# Mutating a minibinder against a DUF493 domain protein

The target is a DUF493 domain-containing protein from Cytophagales.

Target sequence: MSTDHEEQIARFKEKLEAQHKFPGPYLFKFIVPSAKIAELKGKVLKGVSWIEKPSRNGRFVSLTAKVRVKSSDEVIQVYQKAKEVEGLMSL

Starting binder: EESADDMLEFMEFFMEQVLDDEEPNEEEIEQVITQAITLFFSILKQLKKEGASEEETESILMKLFKFMFKFIKKLLQ

All structures and binding outcomes here are predictions from modeled complexes, not measurements.

## 1. Asn25Thr/Glu27Tyr

Were the binder to take on Asn25Thr/Glu27Tyr, the predicted result would be a loss of binding. Glu27, in the binder's second helix, hydrogen-bonds to target Gln19, whereas Tyr27 lies against target Phe12. Loop residue Thr25 settles against Gln19, and binder Glu30 gains a salt bridge to target Lys15. The lost hydrogen bond may outweigh these gains, but neither mutation is tested alone. The starting design remains the reference.

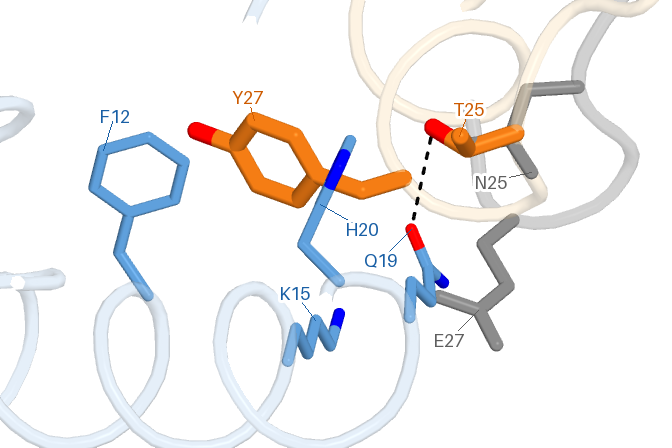
Glu27Tyr and Asn25Thr near target Phe12, Lys15, Gln19 and His20, with old side chains in gray, new ones in orange and target residues in blue. The close-ups each come from a single predicted structure, whose polar contacts are dashed; the text follows the consensus of the predictions, so the two can differ.

## 2. Phe13Leu/Phe65Ala

Phe13Leu/Phe65Ala is a predicted gain for binding. In the first helix, Leu13 keeps the phenylalanine's contacts with target Ile31, Ser55, Phe60, Val61 and Ser62, giving up only Pro54. Position 65, in the third helix, has no steady target contact.

Binder Gln17 loses its contacts with target Lys29 and Ile31, but binder Asp5 and Glu16 form salt bridges to target Arg56 and Lys53, respectively. The smaller leucine may seat the helix better, though Ala65 could contribute indirectly. This mutant becomes the reference.

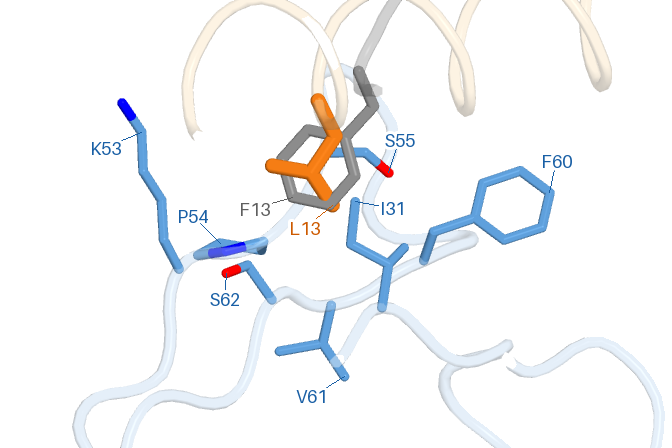
Phe13Leu among target Ile31, Ser55, Phe60, Val61 and Ser62.

## 3. Gln17Glu/Glu27Tyr/Val32Tyr

For binding to the target, Gln17Glu/Glu27Tyr/Val32Tyr is predicted to be beneficial. Glu17 keeps the glutamine's hydrogen bond to target Ser62 and adds salt bridges to target Lys29 and Lys53, while binder Glu16 lets go of Lys53. Tyr27 rests against target Lys15 and Gln19, and Tyr32 grazes target Leu91.

Placing a carboxylate between lysines is the likeliest source of the gain, although it is not isolated. All three mutations go into the reference.

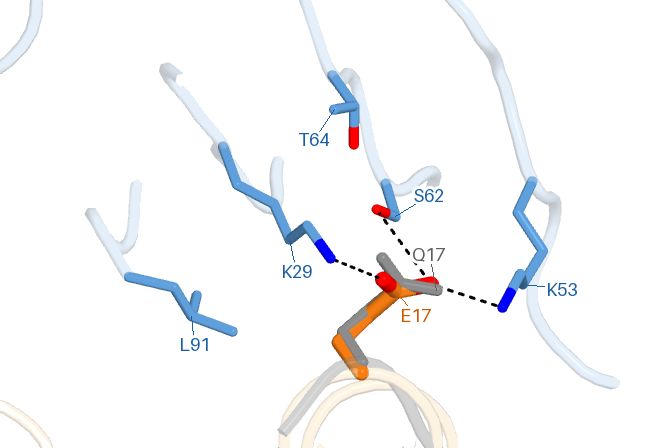
Gln17Glu beside target Lys29, Lys53, Ser62 and Leu91.

## 4. Phe10Asp/Tyr32Asn

According to the prediction, Phe10Asp/Tyr32Asn makes the binder far worse at holding the target. No reliable complex emerges, so the new contacts are unknown. In the reference, Phe10 covers a hydrophobic patch formed by target Ile31, Phe60 and Met89, while Tyr32 is marginal. Stripping water from an aspartate to bury it there would be costly, which makes Phe10Asp the main suspect. Both mutations are dropped.

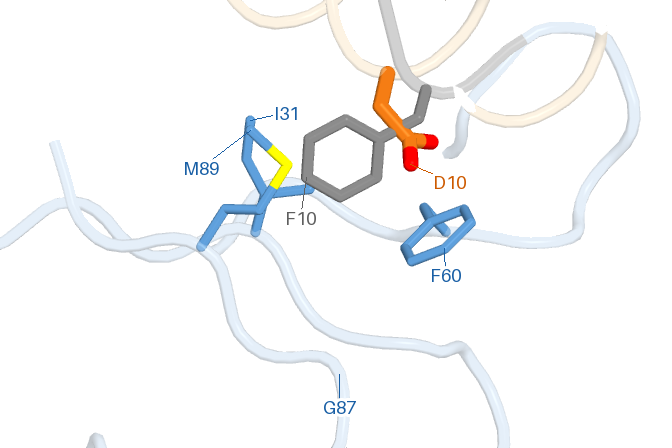
Phe10Asp with target Ile31, Phe60, Gly87 and Met89.

## 5. Asp5Lys/Asn25Ser/Phe69Lys

Let's talk about Asp5Lys/Asn25Ser/Phe69Lys. It leaves predicted binding about the same. Lys5 forfeits the aspartate's salt bridges to target Arg56 and Arg59, and Ser25 touches target Gln19 without the asparagine's hydrogen bond. Position 69 stays off the interface. Either those polar links matter little, or a restored bridge from binder Glu16 to target Lys53 helps compensate. The reference stays.

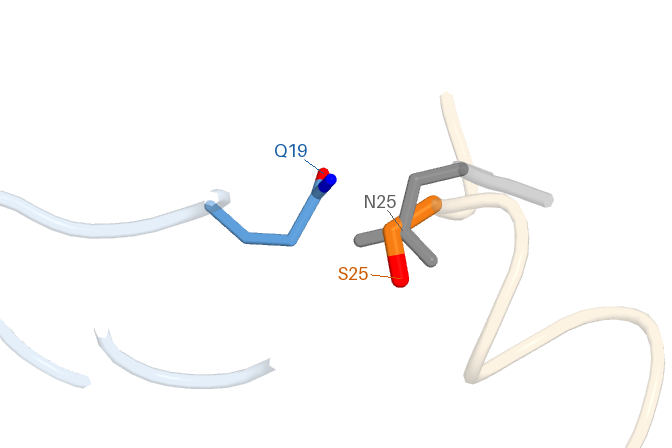
Asn25Ser next to target Gln19.

## 6. Met15Val/Asn25Thr/Tyr27Gln

Were the binder to adopt Met15Val/Asn25Thr/Tyr27Gln, the expected result would be improved binding. Gln27 lies along target Lys15 and Gln19 as the tyrosine does, and its amide adds a hydrogen bond to Gln19. Thr25 gives up the asparagine's bond to that same residue, and binder position 15 has no steady target contact.

Elsewhere, binder Asp6 reaches target Phe60, and binder Glu12 lies against target Arg56 as Asp5 and Glu9 leave it. Gln27 plausibly helps by combining packing with hydrogen bonding, but the credit belongs to the set, which becomes the reference.

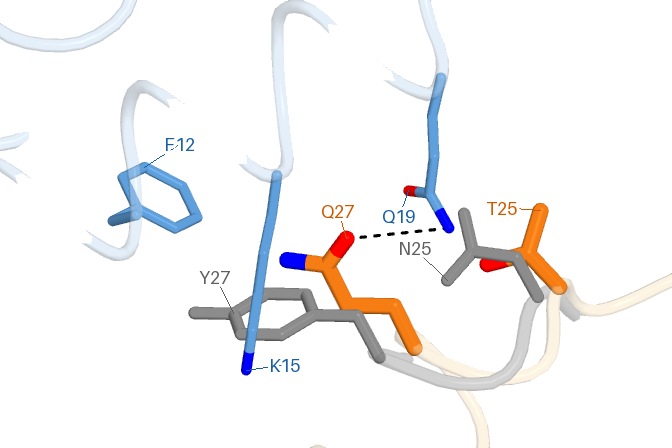
Tyr27Gln and Asn25Thr near target Phe12, Lys15 and Gln19.

## 7. Glu2Phe/Phe10Ile/Glu55Lys

Glu2Phe/Phe10Ile/Glu55Lys is roughly binding-neutral in the model. Ile10 still meets target Phe60 but no longer reaches Ile31 or Met89. At the binder's N-terminus, Phe2 nestles against target Pro33, Phe60 and Gly87, where the glutamate only brushes Phe60. Binder position 55 is away from the interface. Hydrophobic contact gained at one spot may offset that lost at another, and the reference is unchanged.

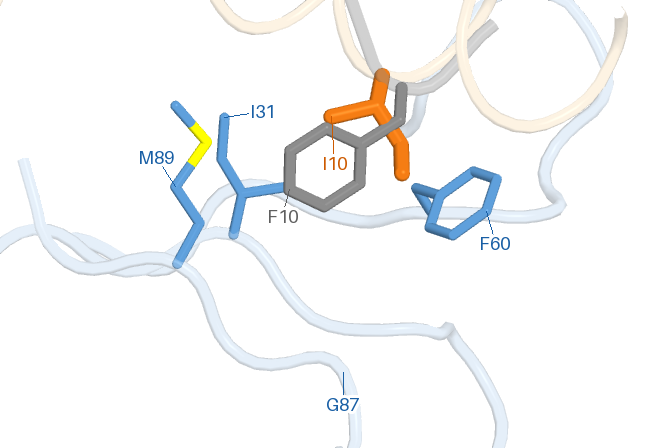
Phe10Ile with target Ile31, Phe60, Gly87 and Met89.

## 8. Phe10Ile/Asp21Met/Gln27Tyr

For binding to the target, Phe10Ile/Asp21Met/Gln27Tyr is computed to be harmful. Ile10 again keeps only target Phe60. Tyr27 contacts target Phe12 and Lys15 but leaves Gln19, and binder Gln31 loses its hydrogen bond to the backbone of target Ser90. Loop position 21 makes no steady target contact. Weakening the contacts of both helices together may be too much, and the mutant is discarded.

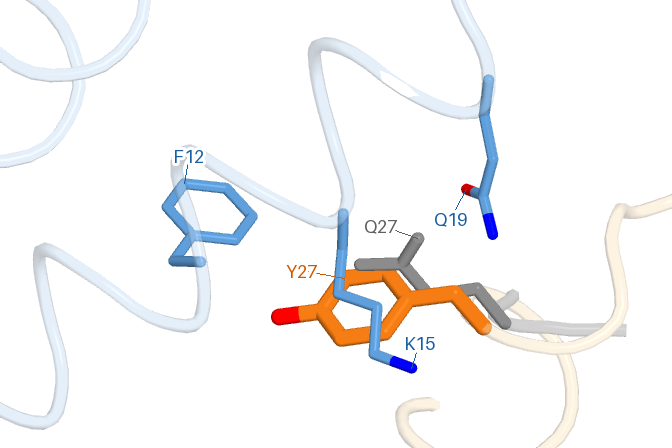
Gln27Tyr beside target Phe12, Lys15 and Gln19.

## 9. Glu12Asp/Gln31Glu

The prediction is that Glu12Asp/Gln31Glu makes the binder worse at holding the target. The shorter Asp12 keeps the salt bridge to target Arg56 but no longer lies against it. Binder Glu31 loses the hydrogen bond to the backbone of target Ser90, and binder Asp6 slips off target Phe60.

Unlike glutamine's amide, a carboxylate cannot donate a hydrogen bond, and it may be unwelcome near the target's C-terminus. Either mutation could be responsible, and neither is kept.

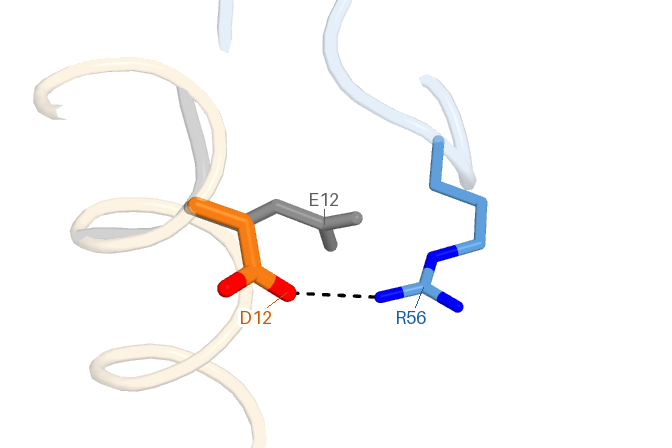
Glu12Asp next to target Arg56.

## 10. Lys63Asp/Lys66Asp

Next is Lys63Asp/Lys66Asp. It doesn't appreciably change predicted binding. Both positions lie in the third helix, with no steady target contact before or after. Extra negative charge seems to be of little use unless it sits close to the target's basic residues. The reference stays.

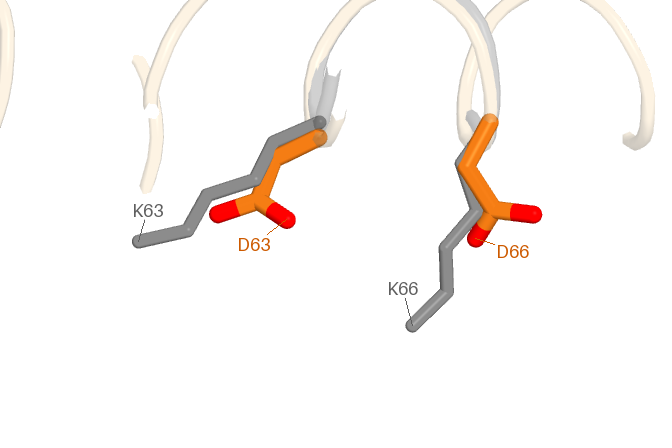
Lys63Asp and Lys66Asp, with no target residue near enough to draw.

## 11. Glu9Tyr/Phe10His/Leu13Tyr

With Glu9Tyr/Phe10His/Leu13Tyr, the predicted result would be a large loss of binding. The model finds no trustworthy placement, so only the old contacts can guide us. Glu9 hydrogen-bonds to target Ser55 and Asn57 and to the backbone from Asn57 through Arg59, and forms a salt bridge with Arg59. Tyrosine could hardly reproduce that network.

His10 also brings polarity to the hydrophobic patch, and Tyr13 adds bulk where leucine fits. Any of these could do the damage, and all are dropped.

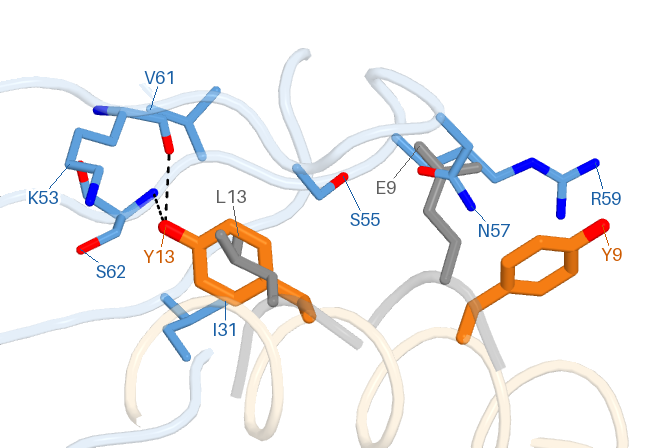
Leu13Tyr and Glu9Tyr with target Ile31, Ser55, Asn57, Arg59 and Ser62.

## 12. Asp6Val/Thr25Val/Gln31His

Asp6Val/Thr25Val/Gln31His comes out about neutral for predicted binding. Val6 stays against target Arg59 and Phe60 without the aspartate's salt bridge, Val25 meets target Leu91, and His31 loses the bond to target Ser90. Binder Gln27 also stops lying along target Lys15 and Gln19, while binder Asp5 regains its bridge to target Arg56. These peripheral contacts appear exchangeable, and the reference stands.

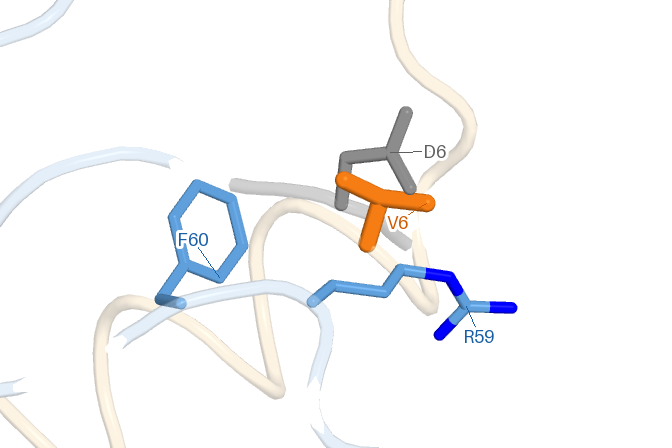
Asp6Val beside target Arg59 and Phe60.

## 13. Glu2Phe/Phe10Ile

For binding to the target, Glu2Phe/Phe10Ile is predicted to be largely inconsequential. This is mutant 7 without Glu55Lys, so that distant mutation evidently matters little. Phe2 again covers target Pro33, Phe60 and Gly87, while Ile10 retains only Phe60. Binder Glu1 comes close to the like-charged target Glu86, at no evident cost. Neither mutation is carried forward.

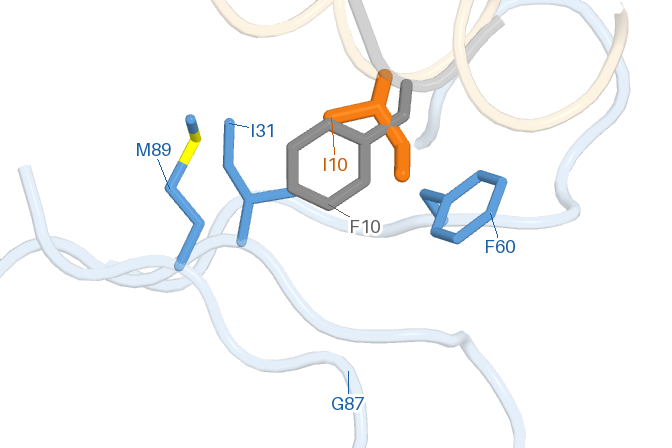
Phe10Ile near target Ile31, Phe60, Gly87 and Met89.

## 14. Asp5Gln/Gln27Thr/Gln35Thr

According to the model, Asp5Gln/Gln27Thr/Gln35Thr leaves the binder worse at holding the target. Gln5 loses the salt bridge to target Arg59, although mutant 5 tolerates that loss. Thr27 still hydrogen-bonds to target Gln19 but shifts its packing to Phe12. Thr35 keeps target Met89 but loses the glutamine's bond to the Ser90 backbone, and binder Phe14 comes off Met89.

The shorter threonines may seat the second helix less well, despite a new bridge from binder Glu30 to target Lys15. The reference is retained.

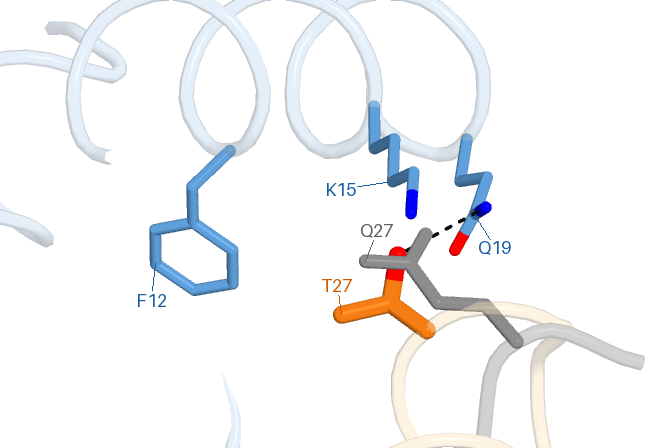
Gln27Thr with target Phe12, Lys15 and Gln19.

## 15. Glu2Phe/Gln27Tyr/Gln31Lys

Now consider Glu2Phe/Gln27Tyr/Gln31Lys. It makes little difference to predicted binding. Tyr27 trades target Gln19 for Phe12, as in mutant 8, but here Phe10 is intact and Phe2 adds contact with target Pro33 and Phe60. Lys31 lies against target Leu91 and hydrogen-bonds to its backbone in place of Ser90's. A long, positively charged donor plausibly suits the target's C-terminus. With no net gain, the reference stays.

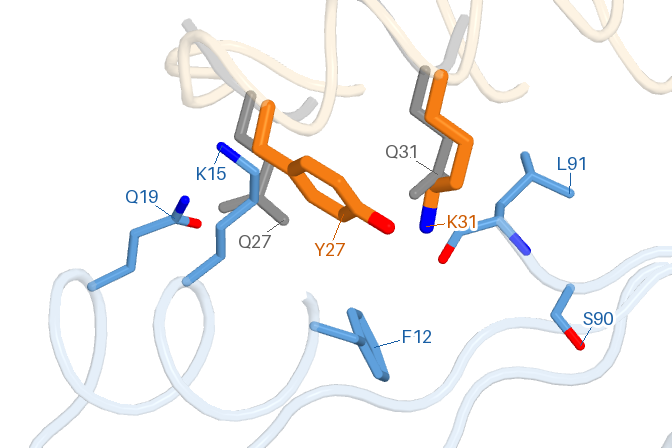
Gln27Tyr and Gln31Lys near target Phe12, Lys15, Gln19, Ser90 and Leu91.

## 16. Phe10Ile/Gln27Phe/Gln31Lys

Were the binder to take on Phe10Ile/Gln27Phe/Gln31Lys, binding would be expected to stay about the same. Ile10 once more touches only target Phe60. Phe27 cannot make the glutamine's hydrogen bond but spans target Phe12, Lys15 and Gln19. Lys31 preserves the bond to the backbone of target Ser90 and adds contact with Leu91. This fuller second-helix contact may explain why Ile10 is tolerated here and not in mutant 8. The reference is unchanged.

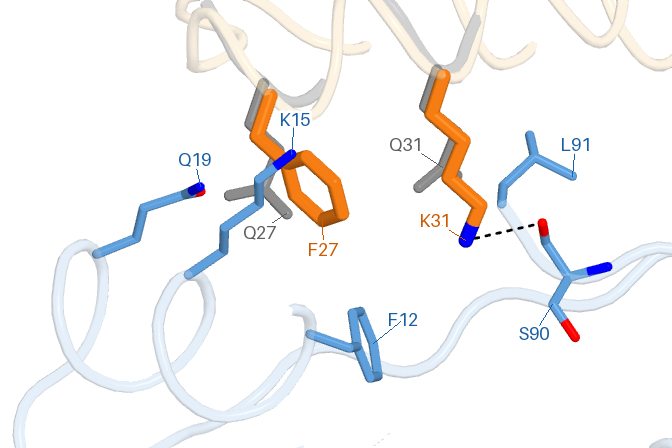
Gln27Phe and Gln31Lys near target Phe12, Lys15, Gln19, Ser90 and Leu91.

## What this target wants from a binder

The best design is mutant 6, predicted to bind far better than the start through a confidently modeled interface. It carries Phe13Leu/Met15Val/Gln17Glu/Asn25Thr/Glu27Gln/Val32Tyr/Phe65Ala.

Final binder: EESADDMLEFMELFVEEVLDDEEPTEQEIEQYITQAITLFFSILKQLKKEGASEEETESILMKLAKFMFKFIKKLLQ

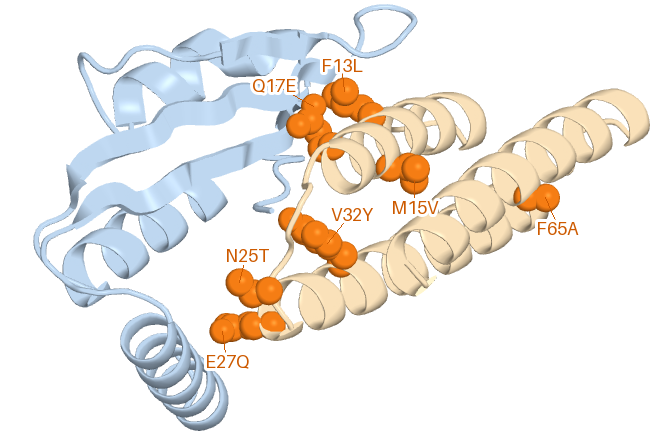
The final complex, with the target in pale blue, the binder in pale orange and side chains that differ from the start as orange spheres.

The predictions favor a hydrophobic center flanked by acids on the first helix. Binder Phe10, Leu13 and Phe14, with Leu39 from the second helix, cover target Ile31, Phe60, Met89 and Leu91. Isoleucine at position 10 breaks even only alongside added contacts elsewhere. Binder Glu9 anchors the target's Ser55 to Arg59 loop, Glu12 pairs with target Arg56, and Glu17 bridges target Lys29 and Lys53. The charges at binder positions 5 and 6 look more negotiable.

On the second helix, the models favor long hydrogen-bond donors: Gln27 toward target Gln19, and Gln31 and Gln35 toward the backbone of target Ser90. Lysine at 31 and aromatics at 27 are tolerated in some combinations.

Although these changes are only tested in groups, the predictions argue against polar residues at binder position 10, tyrosines at 9 and 13, an acid at 31, and shortened side chains at 12, 27 and 35. Changing charges on the third helix offers no predicted benefit.